The awkward thing about this site is that it is greasy and charged at the same time. The target offers a surface built from helices, where leucine and valine side chains sit right beside acids, lysines and arginines. A binder has to cover the hydrophobic patches without burying a charge that has no partner, and it has to match each charge with its opposite. The target is a bacterial NIPSNAP domain-containing protein, and the binder is a 94-residue minibinder.

Target sequence: MDLSAIVQDIHRLNHQLELFERKYGVMSYTFYESYISGEEPGNDAWVLDFEKWAGLYEVWRDRQQAYEDAVQHIREEQPSLSKVIQAVAA

Starting binder: MPSEEEREEIERKRRQAERIIESLRRSGMPERKVKRRELILNYAFDALDSAYDLSPEAAQLLRERAAGLIEALGDADPENREALYELARWILER

This is the structural model for those sequences.
């Protein structure tokens, strides 16, 4: 069970996404909607940042799905939060 | 964290990418287009650095994205296509 590794991924990705959100003043999902629609960066200085931001957001979405899947699997075998915590701690 | 041997190999690959960019400048490609390609290559190496901090599964996703962007550069650049495809494959195998 890799739940703790998934949680660590999410925390690391959240930190990086937060840096971009604070730098550009928008939440990552708003940025990503514009990015995936094909909108060009309004400033050439943003190109590298926008590629990094998009890549990190895509991986973050995958890690969120992995977390949901892992929790659902644990619930099918161990339906209480206490048991989930105990299983991860072991 | 990459080993010292791996860091040396990454540095060799960075220099290969720099040579590709210089060849494009010498060929007369407009500087704006050269800069865009340089930024994509820089992203790819930054993604490799970021991948070392993630789980193997998450790291592979990031490497796959970077490799895809480099493959697209090779699609658009017949003169450097073989080198760019080789770089993309190398990134995936990290």
């Amino acid at each position: 069970m890799d739940l703790s590794a998934i949680v660590q991924d999410i925390h690391r990705l959240n930190h990086q996404l937060e840096l971009f959100e604070r730098k550009y003043g928008v939440m990552s999902y708003t940025f990503y909607e514009s990015y995936i629609s094909g909108e060009e960066p309004g400033n050439d200085a943003w190109v590298l940042d926008f590629e990094k931001w998009a890549g990190l957001y895509e991986v973050w979405r995958d890690r969120q799905q992995a977390y949901e899947d892992a929790v659902q699997h644990i619930r099918e075998e161990q339906p209480s939060l206490s048991k989930v915590i105990q299983a991860v701690a072991a | 964290m990459p080993s010292e041997e791996e860091r040396e190999e990454i540095e060799r690959k960075r220099r290969q990418a720099e040579r590709i960019i210089e060849s494009l400048r010498r060929s007369g490609m407009p500087e704006r287009k050269v800069k865009r390609r340089e930024l994509i290559l820089n992203y790819a190496f930054d993604a490799l650095d970021s991948a070392y901090d993630l789980s193997p599964e998450a790291a592979q996703l990031l490497r796959e994205r970077a490799a895809g962007l480099i493959e697209a550069l090779g699609d658009a650049d017949p003169e450097n296509r073989e080198a760019l495809y080789e770089l993309a494959r190398w990134i995936l195998e990290r």

In the starting model, the binder's helix 2 (R32 to D53) lies along the target's D44, V47, L48, E51 and K52. The loop at L54 and S55 meets the target's D9 and L13, and helix 3 (E57 to L69) covers the target's V59, D62, R63 and the E51/E58 pair. Every structure and every outcome below is computed, not measured, so real experiments could disagree with these binding effects. "The baseline" means the best design so far, and each mutant is compared with it.

### Mutant 1: positions 46 and 65

The swaps are D to S at position 46 and R to N at position 65. Together they are predicted to leave a far weaker binder, so the baseline stays. In the baseline, D46 on helix 2 forms a salt bridge with the target's K52. R65 on helix 3 does more: it salt-bridges the target's E51 and E58, hydrogen-bonds to Y35 and to the backbone of E51, and packs on A54 and G55. With both swaps in, the model can't place the binder with confidence. A likely reason is that S and N are neutral, so neither can replace the lost salt bridges.

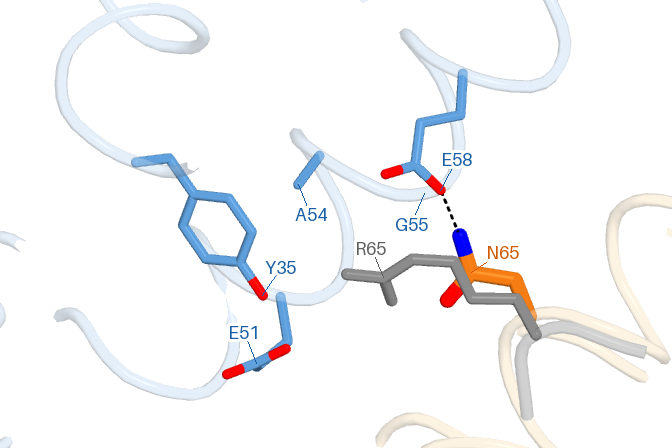
R65N in close-up, with the old side chain in gray, the new one in orange and the target's Y35, E51, A54, G55 and E58 in blue. These views use one predicted model apiece and draw its polar contacts as dashes; the text counts only contacts that most of the models share.

### Mutant 2: positions 57, 58, 61 and 65

Here the swaps are E to R at 57, A to Y at 58, L to F at 61 and R to S at 65, all on helix 3. For the complex with the target, this is predicted to be a strongly affinity-reducing change, and the baseline is kept. Before the swaps, E57 salt-bridges the target's R63 while sitting close to the like-charged D62, A58 packs on R63, L61 packs on V59 and D62, and R65 holds E51 and E58. Afterwards no placement is reliable. Serine's lack of charge at 65 probably hurts, but four swaps at once can't be untangled.

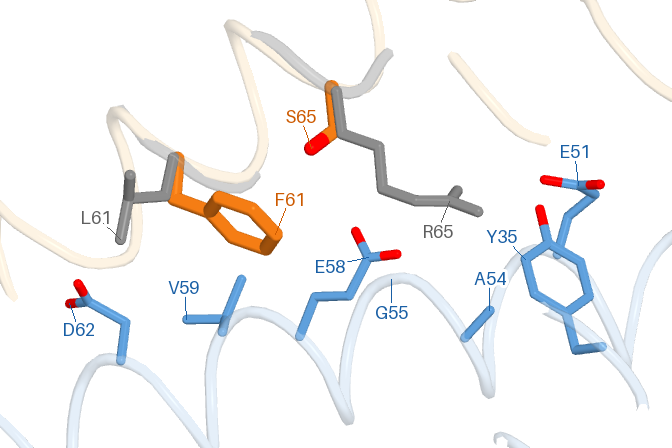
R65S and L61F laid onto the earlier design's pose, near the target's Y35, E51, A54, G55, E58, V59 and D62.

### Mutant 3: positions 43 and 57

The swaps are Y to E at 43 and E to D at 57. The mutant is predicted to bind the target much more loosely, and the baseline carries on unchanged. Y43 on helix 2 packs on the target's E51 and K52; E43 packs on L48 and K52 instead. D57 only grazes R63, and its salt bridge is gone, plausibly because aspartate is one carbon shorter than glutamate. Elsewhere, the binder's L54 gains packing on D9, while L39 loses its packing on V47.

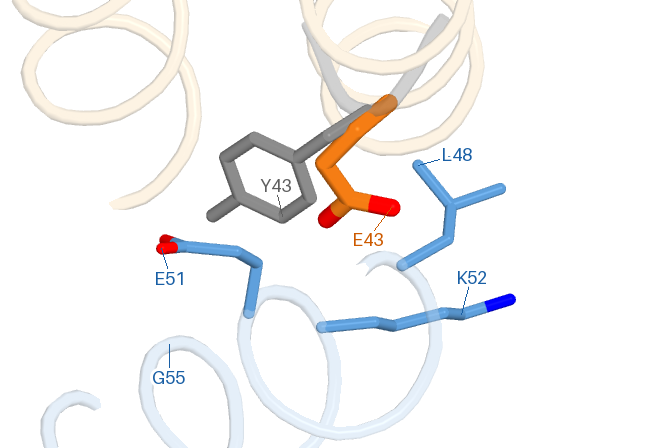
Y43E in close-up, with the target's L48, E51, K52 and G55.

### Mutant 4: positions 2, 50, 54 and 69

This one combines P to A at 2, S to L at 50, L to F at 54 and L to S at 69. The calculations indicate that the set disfavors complex formation, by a plain margin, so the baseline stays. The new contacts look good on paper: L50 packs on the target's Q16, and F54 in the loop reaches D9 and R12 as well as L13. Position 2 touches nothing before or after, and S69 loses a marginal contact with E51. The cost shows up elsewhere, as A58 comes off R63 and R65 drops its salt bridge with E51. Losing that charge pair may outweigh the added packing, though no single swap can be blamed.

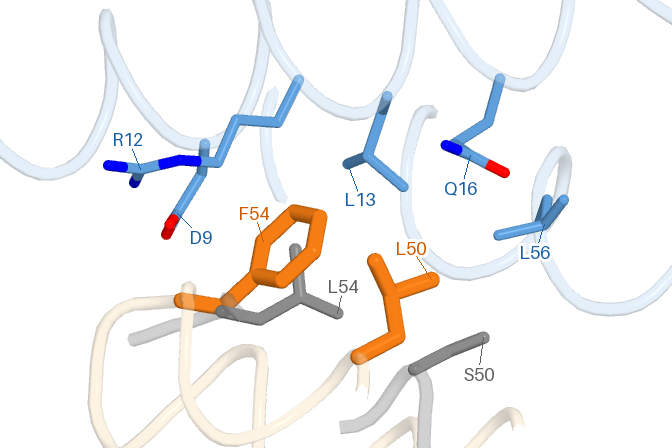
L54F and S50L in close-up, with the target's D9, R12, L13, Q16 and L56.

### Mutant 5: positions 42 and 80

The swaps are N to Q at 42 and N to F at 80. They are predicted to leave a stronger binder, by a plain margin, and both go into the new baseline. N42 on helix 2 makes only a marginal contact with the target's L48, whereas Q42 packs on it properly. Glutamine's extra length is the likely reason. F80 sits in a loop away from the target and touches nothing there, so the contacts can't say whether it helps.

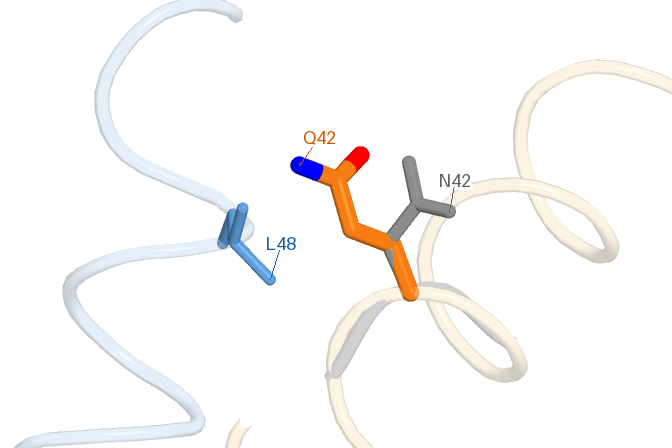
N42Q in close-up, beside the target's L48.

### Mutant 6: positions 39 and 54

Now L becomes F at 39 and N at 54. In the complex, this pair is predicted to be a strongly affinity-reducing change, and the baseline holds. L39 on helix 2 packs on the target's V47, and L54 in the loop packs on L13. With the swaps, the model finds no dependable arrangement. Polar asparagine is a poor match for leucine at 54, but F39 arrives at the same time, so the blame is shared.

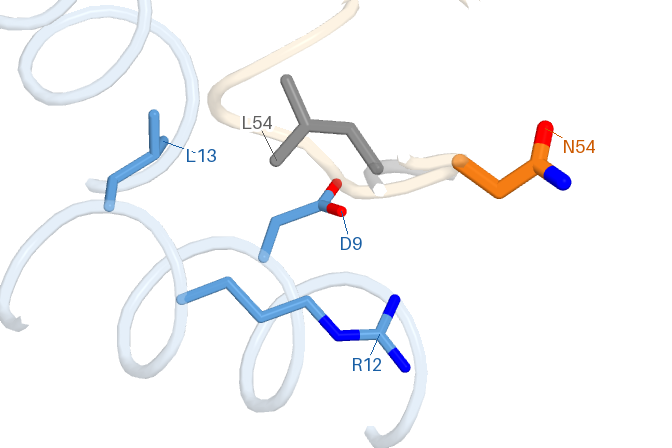
L54N laid onto the earlier design's pose, near the target's D9, R12 and L13.

### Mutant 7: positions 57 and 62

The swaps are E to R at 57 and L to F at 62. This mutant is predicted to bind more loosely, by a plain margin, so the baseline is kept. F62 on helix 3 packs on the target's L13 and L56 as well as V59, which is more than L62 manages. R57 salt-bridges D62 but now sits near R63, so the reversed charge probably just trades one repulsion for another. L69 gains packing on E51, A58 loses R63, and R65 loses its hydrogen bond to Y35.

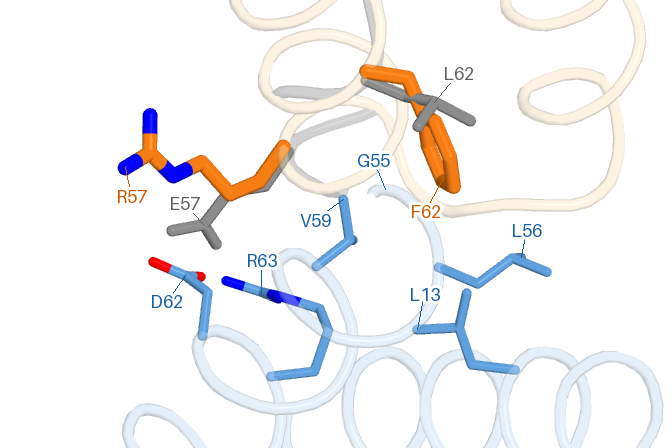
L62F and E57R in close-up, with the target's L13, G55, L56, V59, D62 and R63.

### Mutant 8: positions 57 and 61

Here E becomes W at 57 and L becomes R at 61. The prediction is that the pair strongly disfavors complex formation, and the baseline stays. W57 packs on the target's D62 and R63 but has no charge to pair with R63. R61 gains a salt bridge with D62 and gives up L61's packing on V59. As in the previous mutant, L69 picks up E51 while A58 loses R63 and R65 loses Y35. Exchanging a hydrophobic contact for a charged one may be a poor deal here.

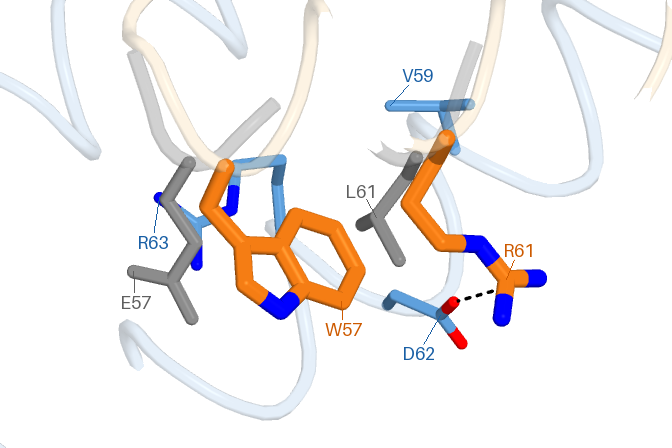
E57W and L61R in close-up, with the target's V59, D62 and R63.

### Mutant 9: positions 39, 43, 57 and 62

Four swaps: L to K at 39, Y to L at 43, E to K at 57 and L to V at 62. Together they are expected to leave a far weaker binder, and the baseline is unchanged. They replace packing on the target's V47 (from L39), on E51 and K52 (from Y43) and on V59 (from L62), plus E57's salt bridge with R63. The model has no trustworthy placement for the result. K57 would put a positive charge near R63, which is a likely problem but not an isolated one.

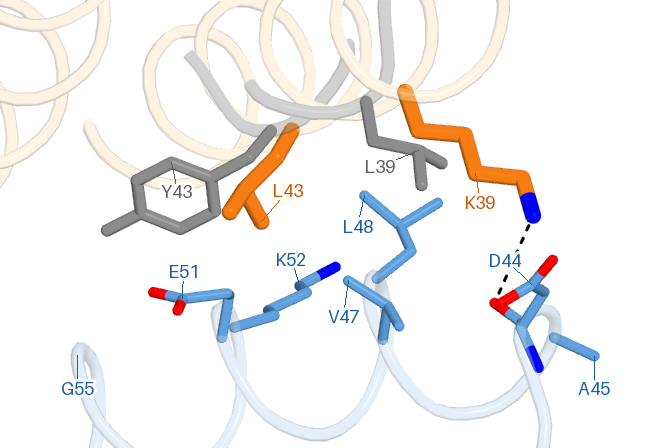
Y43L and L39K in close-up, with the target's D44, A45, V47, L48, E51, K52 and G55.

### Mutant 10: positions 21 and 62

The swaps are I to V at 21 and L to R at 62. For the complex, this is predicted to be a strongly affinity-reducing change, so the baseline remains. I21 on helix 1 has no contact with the target, while L62 on helix 3 packs on V59. No confident placement survives the swaps. Setting a charged arginine against a valine is the likelier fault.

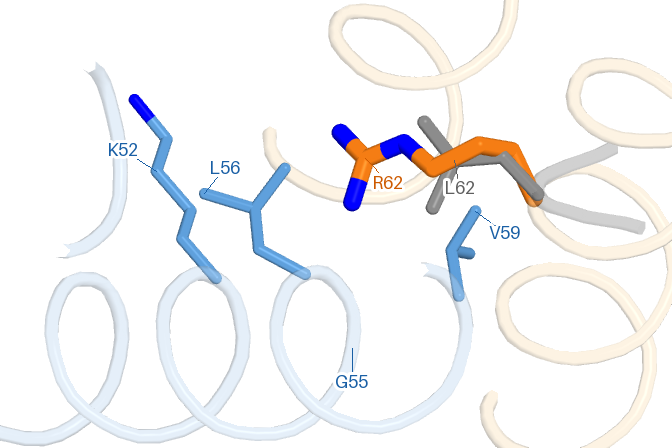
L62R in close-up, with the target's K52, G55, L56 and V59.

### Mutant 11: positions 39, 53, 54 and 61

This set is L to H at 39, D to N at 53, L to A at 54 and L to N at 61. It is predicted to bind the target far more loosely, and the baseline stands. L39, L54 and L61 cover the target's V47, L13 and V59/D62 respectively, and the backbone of D53 hydrogen-bonds to R12. The mutant's placement is unresolved. Three leucines give way to smaller or more polar residues, which probably strips hydrophobic cover, though the share of each is unknown.

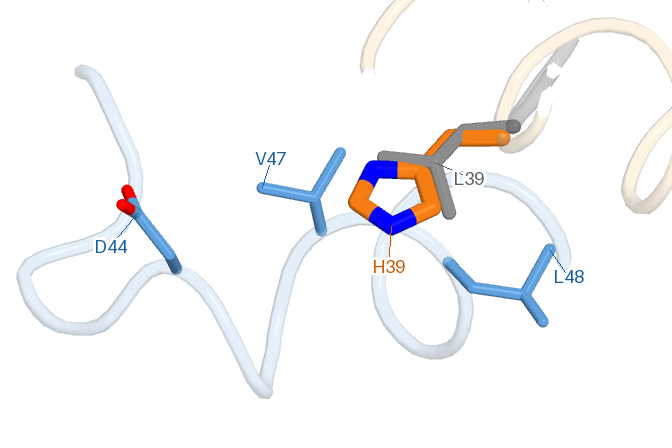
L39H laid onto the earlier design's pose, near the target's D44, V47 and L48.

### Mutant 12: positions 39 and 65

The swaps are L to I at 39 and R to L at 65. The calculations say they strongly disfavor the complex, so the baseline is retained. I39 packs on the target's V47 and adds L48. L65 still packs on G55 and touches E58, but the salt bridges to E51 and E58 and the hydrogen bonds to Y35 and the E51 backbone are all gone. R36 picks up a salt bridge with E51, which evidently doesn't compensate. Leucine can't answer two acids, and that is the probable reason.

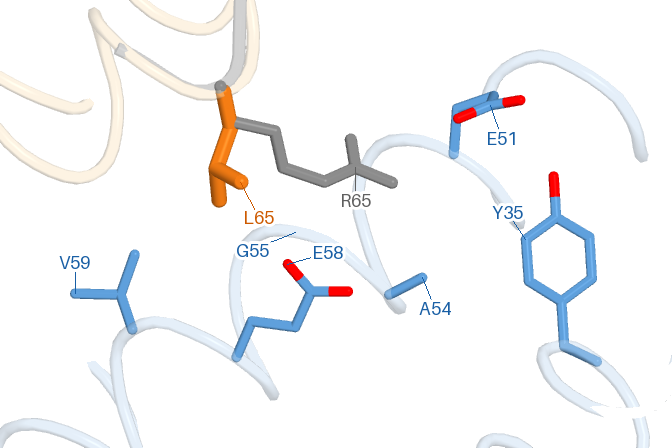
R65L in close-up, with the target's Y35, E51, A54, G55, E58 and V59.

### Mutant 13: positions 61, 62, 65 and 69

On helix 3, L becomes F at 61, E at 62 and Y at 69, and R becomes Y at 65. The result is predicted to be a far weaker binder, and the baseline stays put. L61 and L62 had covered the target's V59, R65 had held E51 and E58, and L69 had hardly reached E51. The new interface can't be modelled reliably. Y65 has no positive charge for the two acids, a plausible contributor among four.

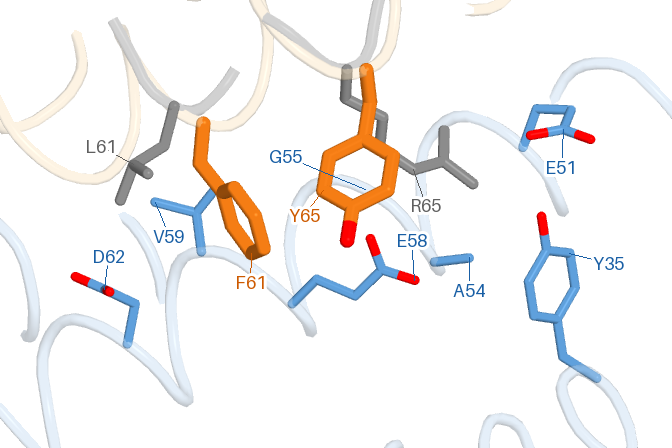
R65Y and L61F laid onto the earlier design's pose, near the target's Y35, E51, A54, G55, E58, V59 and D62.

### Mutant 14: positions 39 and 43

The swaps are L to I at 39 and Y to L at 43. In the complex, this is predicted to be an affinity-reducing change of plain size, so the baseline is kept. I39 packs on the target's V47 and L48, where L39 had only V47. L43 packs on L48 as well as E51 and K52. Both positions gain a neighbor, so the contacts don't explain the loss.

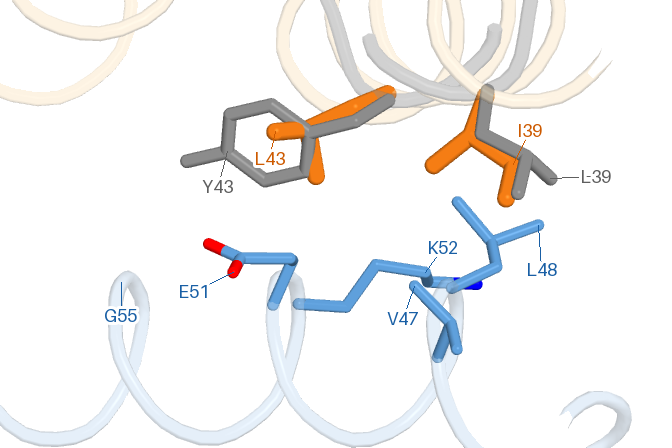
Y43L and L39I in close-up, with the target's V47, L48, E51, K52 and G55.

### Mutant 15: positions 39, 43, 55 and 65

Here L becomes F at 39, Y becomes F at 43, S becomes N at 55 and R becomes T at 65. The mutant is predicted to bind much more loosely, and the baseline is unchanged. S55 in the loop hydrogen-bonds to the target's D9 through both backbone and side chain, and R65 anchors E51 and E58. With all four swaps, the binder has no settled position. Threonine is short and neutral, so losing the charge pairs at 65 is a reasonable suspect.

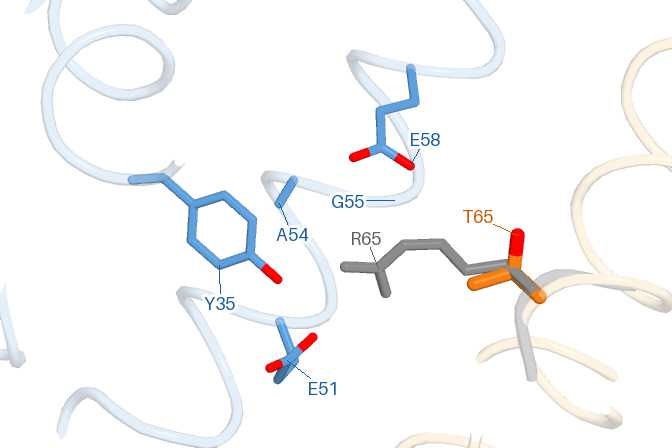
R65T laid onto the earlier design's pose, near the target's Y35, E51, A54, G55 and E58.

### Mutant 16: positions 43, 46, 58 and 61

The swaps are Y to W at 43, D to A at 46, A to L at 58 and L to R at 61. Complex formation is predicted to be strongly disfavored, and the baseline continues. The old residues packed on the target's E51 and K52 (Y43), salt-bridged K52 (D46), packed on R63 (A58) and covered V59 and D62 (L61). Nothing replaces them with any certainty. A46 leaves K52 without its acid, which probably contributes.

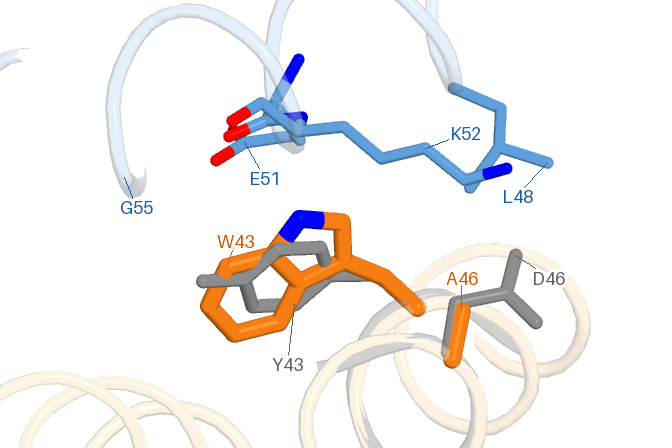
Y43W and D46A laid onto the earlier design's pose, near the target's L48, E51, K52 and G55.

### Mutant 17: positions 36 and 39

The swaps are R to Y at 36 and L to Q at 39, both on helix 2. They are predicted to leave a stronger binder, by a plain margin, and both join the baseline. R36 has no steady contact beforehand; Y36 packs on the target's V47. Q39 keeps V47, adds L48, and its side chain hydrogen-bonds to the backbone of D44. R32 also gains a salt bridge with D44, and I40 packs on E51. Glutamine can offer both packing and polarity, which may be why it suits this spot, but the two swaps aren't separated.

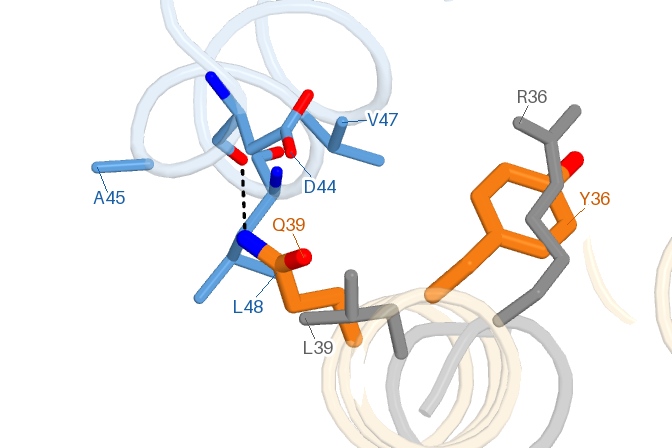
L39Q and R36Y in close-up, with the target's D44, A45, V47 and L48.

### Mutant 18: positions 6, 29, 54 and 69

This set is E to Q at 6, M to V at 29, L to F at 54 and L to S at 69. For the complex, it is predicted to be an affinity-enhancing change of plain size, and all four swaps are carried forward. F54 packs on the target's D9, R12 and L13, adding R12 to what L54 had; its larger ring is the likely reason. Positions 6 and 29 don't touch the target, and 69 barely does either way. Q39 gains a hydrogen bond to the L48 backbone. E57 moves out of D62's range but loses packing on R63, as does A58. F54 and S69 also appear in mutant 4, which fared worse, so their value depends on the company or the background.

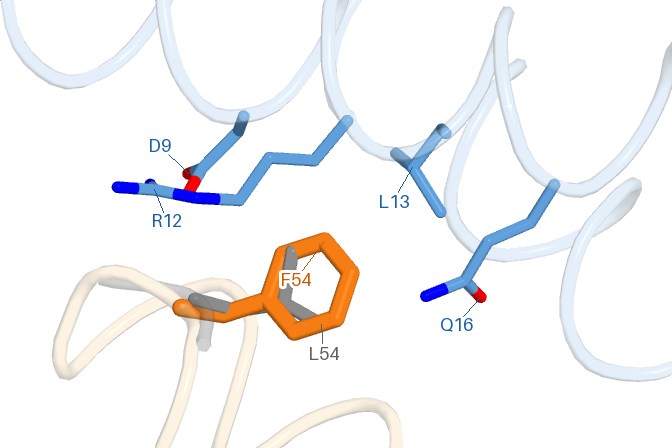
L54F in close-up, with the target's D9, R12, L13 and Q16.

### Mutant 19: positions 33, 37, 45 and 72

The swaps are K to E at 33, R to S at 37, F to L at 45 and A to Q at 72. The mutant is predicted to bind far more loosely, so the baseline stays. None of these residues touches the target before or after. Even so, R32 loses its salt bridge with D44, Y36 comes off V47, and Q39 loses the D44 backbone. S69 gains packing and a hydrogen bond with E51, while E57 ends up near D62 again. The effect is presumably indirect, and the contacts don't show how it arises.

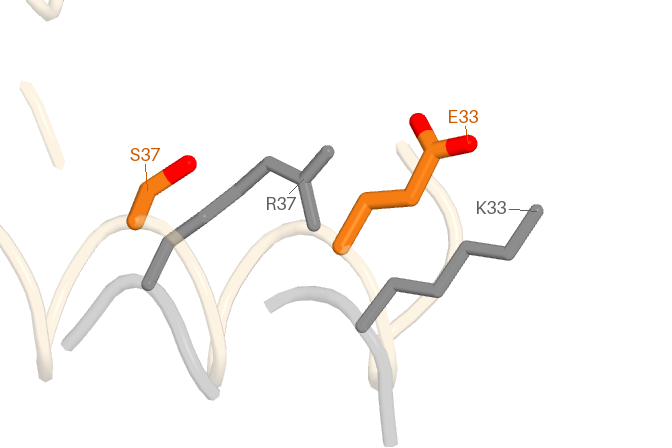
K33E and R37S in close-up, with the old binder laid onto the new pose and no target residue near enough to draw.

### Where this ends up

The best design is the baseline from mutant 18, predicted to be far better than the starting binder.

Final binder: MPSEEQREEIERKRRQAERIIESLRRSGVPERKVKYREQILQYAFDALDSAYDFSPEAAQLLRERAAGSIEALGDADPEFREALYELARWILER

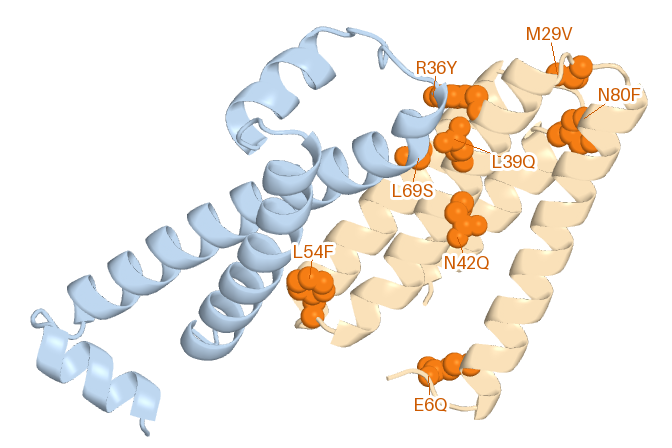
The whole final complex, with the target in pale blue, the binder in pale orange and the side chains that differ from the start as orange spheres.

### What this target wants from a binder

The predictions favor a long, positively charged side chain at 65, facing the target's E51 and E58. N, S, L, Y and T there all come out far worse, though always with other swaps alongside. They also favor acids at 46 for K52 and at 57 for R63; at 57, D, R, K and W all sit in losing mutants.

On helix 2, Q39 is the best option seen against V47, L48 and the D44 backbone, with F, K, H and I all in weaker sets. Y36 and Q42 add packing, R32 pairs with D44, and Y43 is best left alone, since E, L, F and W never appear in an improved mutant. On helix 3, keep leucine at 61 and 62 to cover V59. Extra contacts from F62 didn't rescue its mutant, and charged residues at either position go with large losses.

In the loop, an aromatic at 54 looks good in the final background, while N and A come with large losses. Keep S55 for D9. Finally, be wary of changing several residues that don't touch the target at once: mutant 19 suggests they can still cost the interface dearly.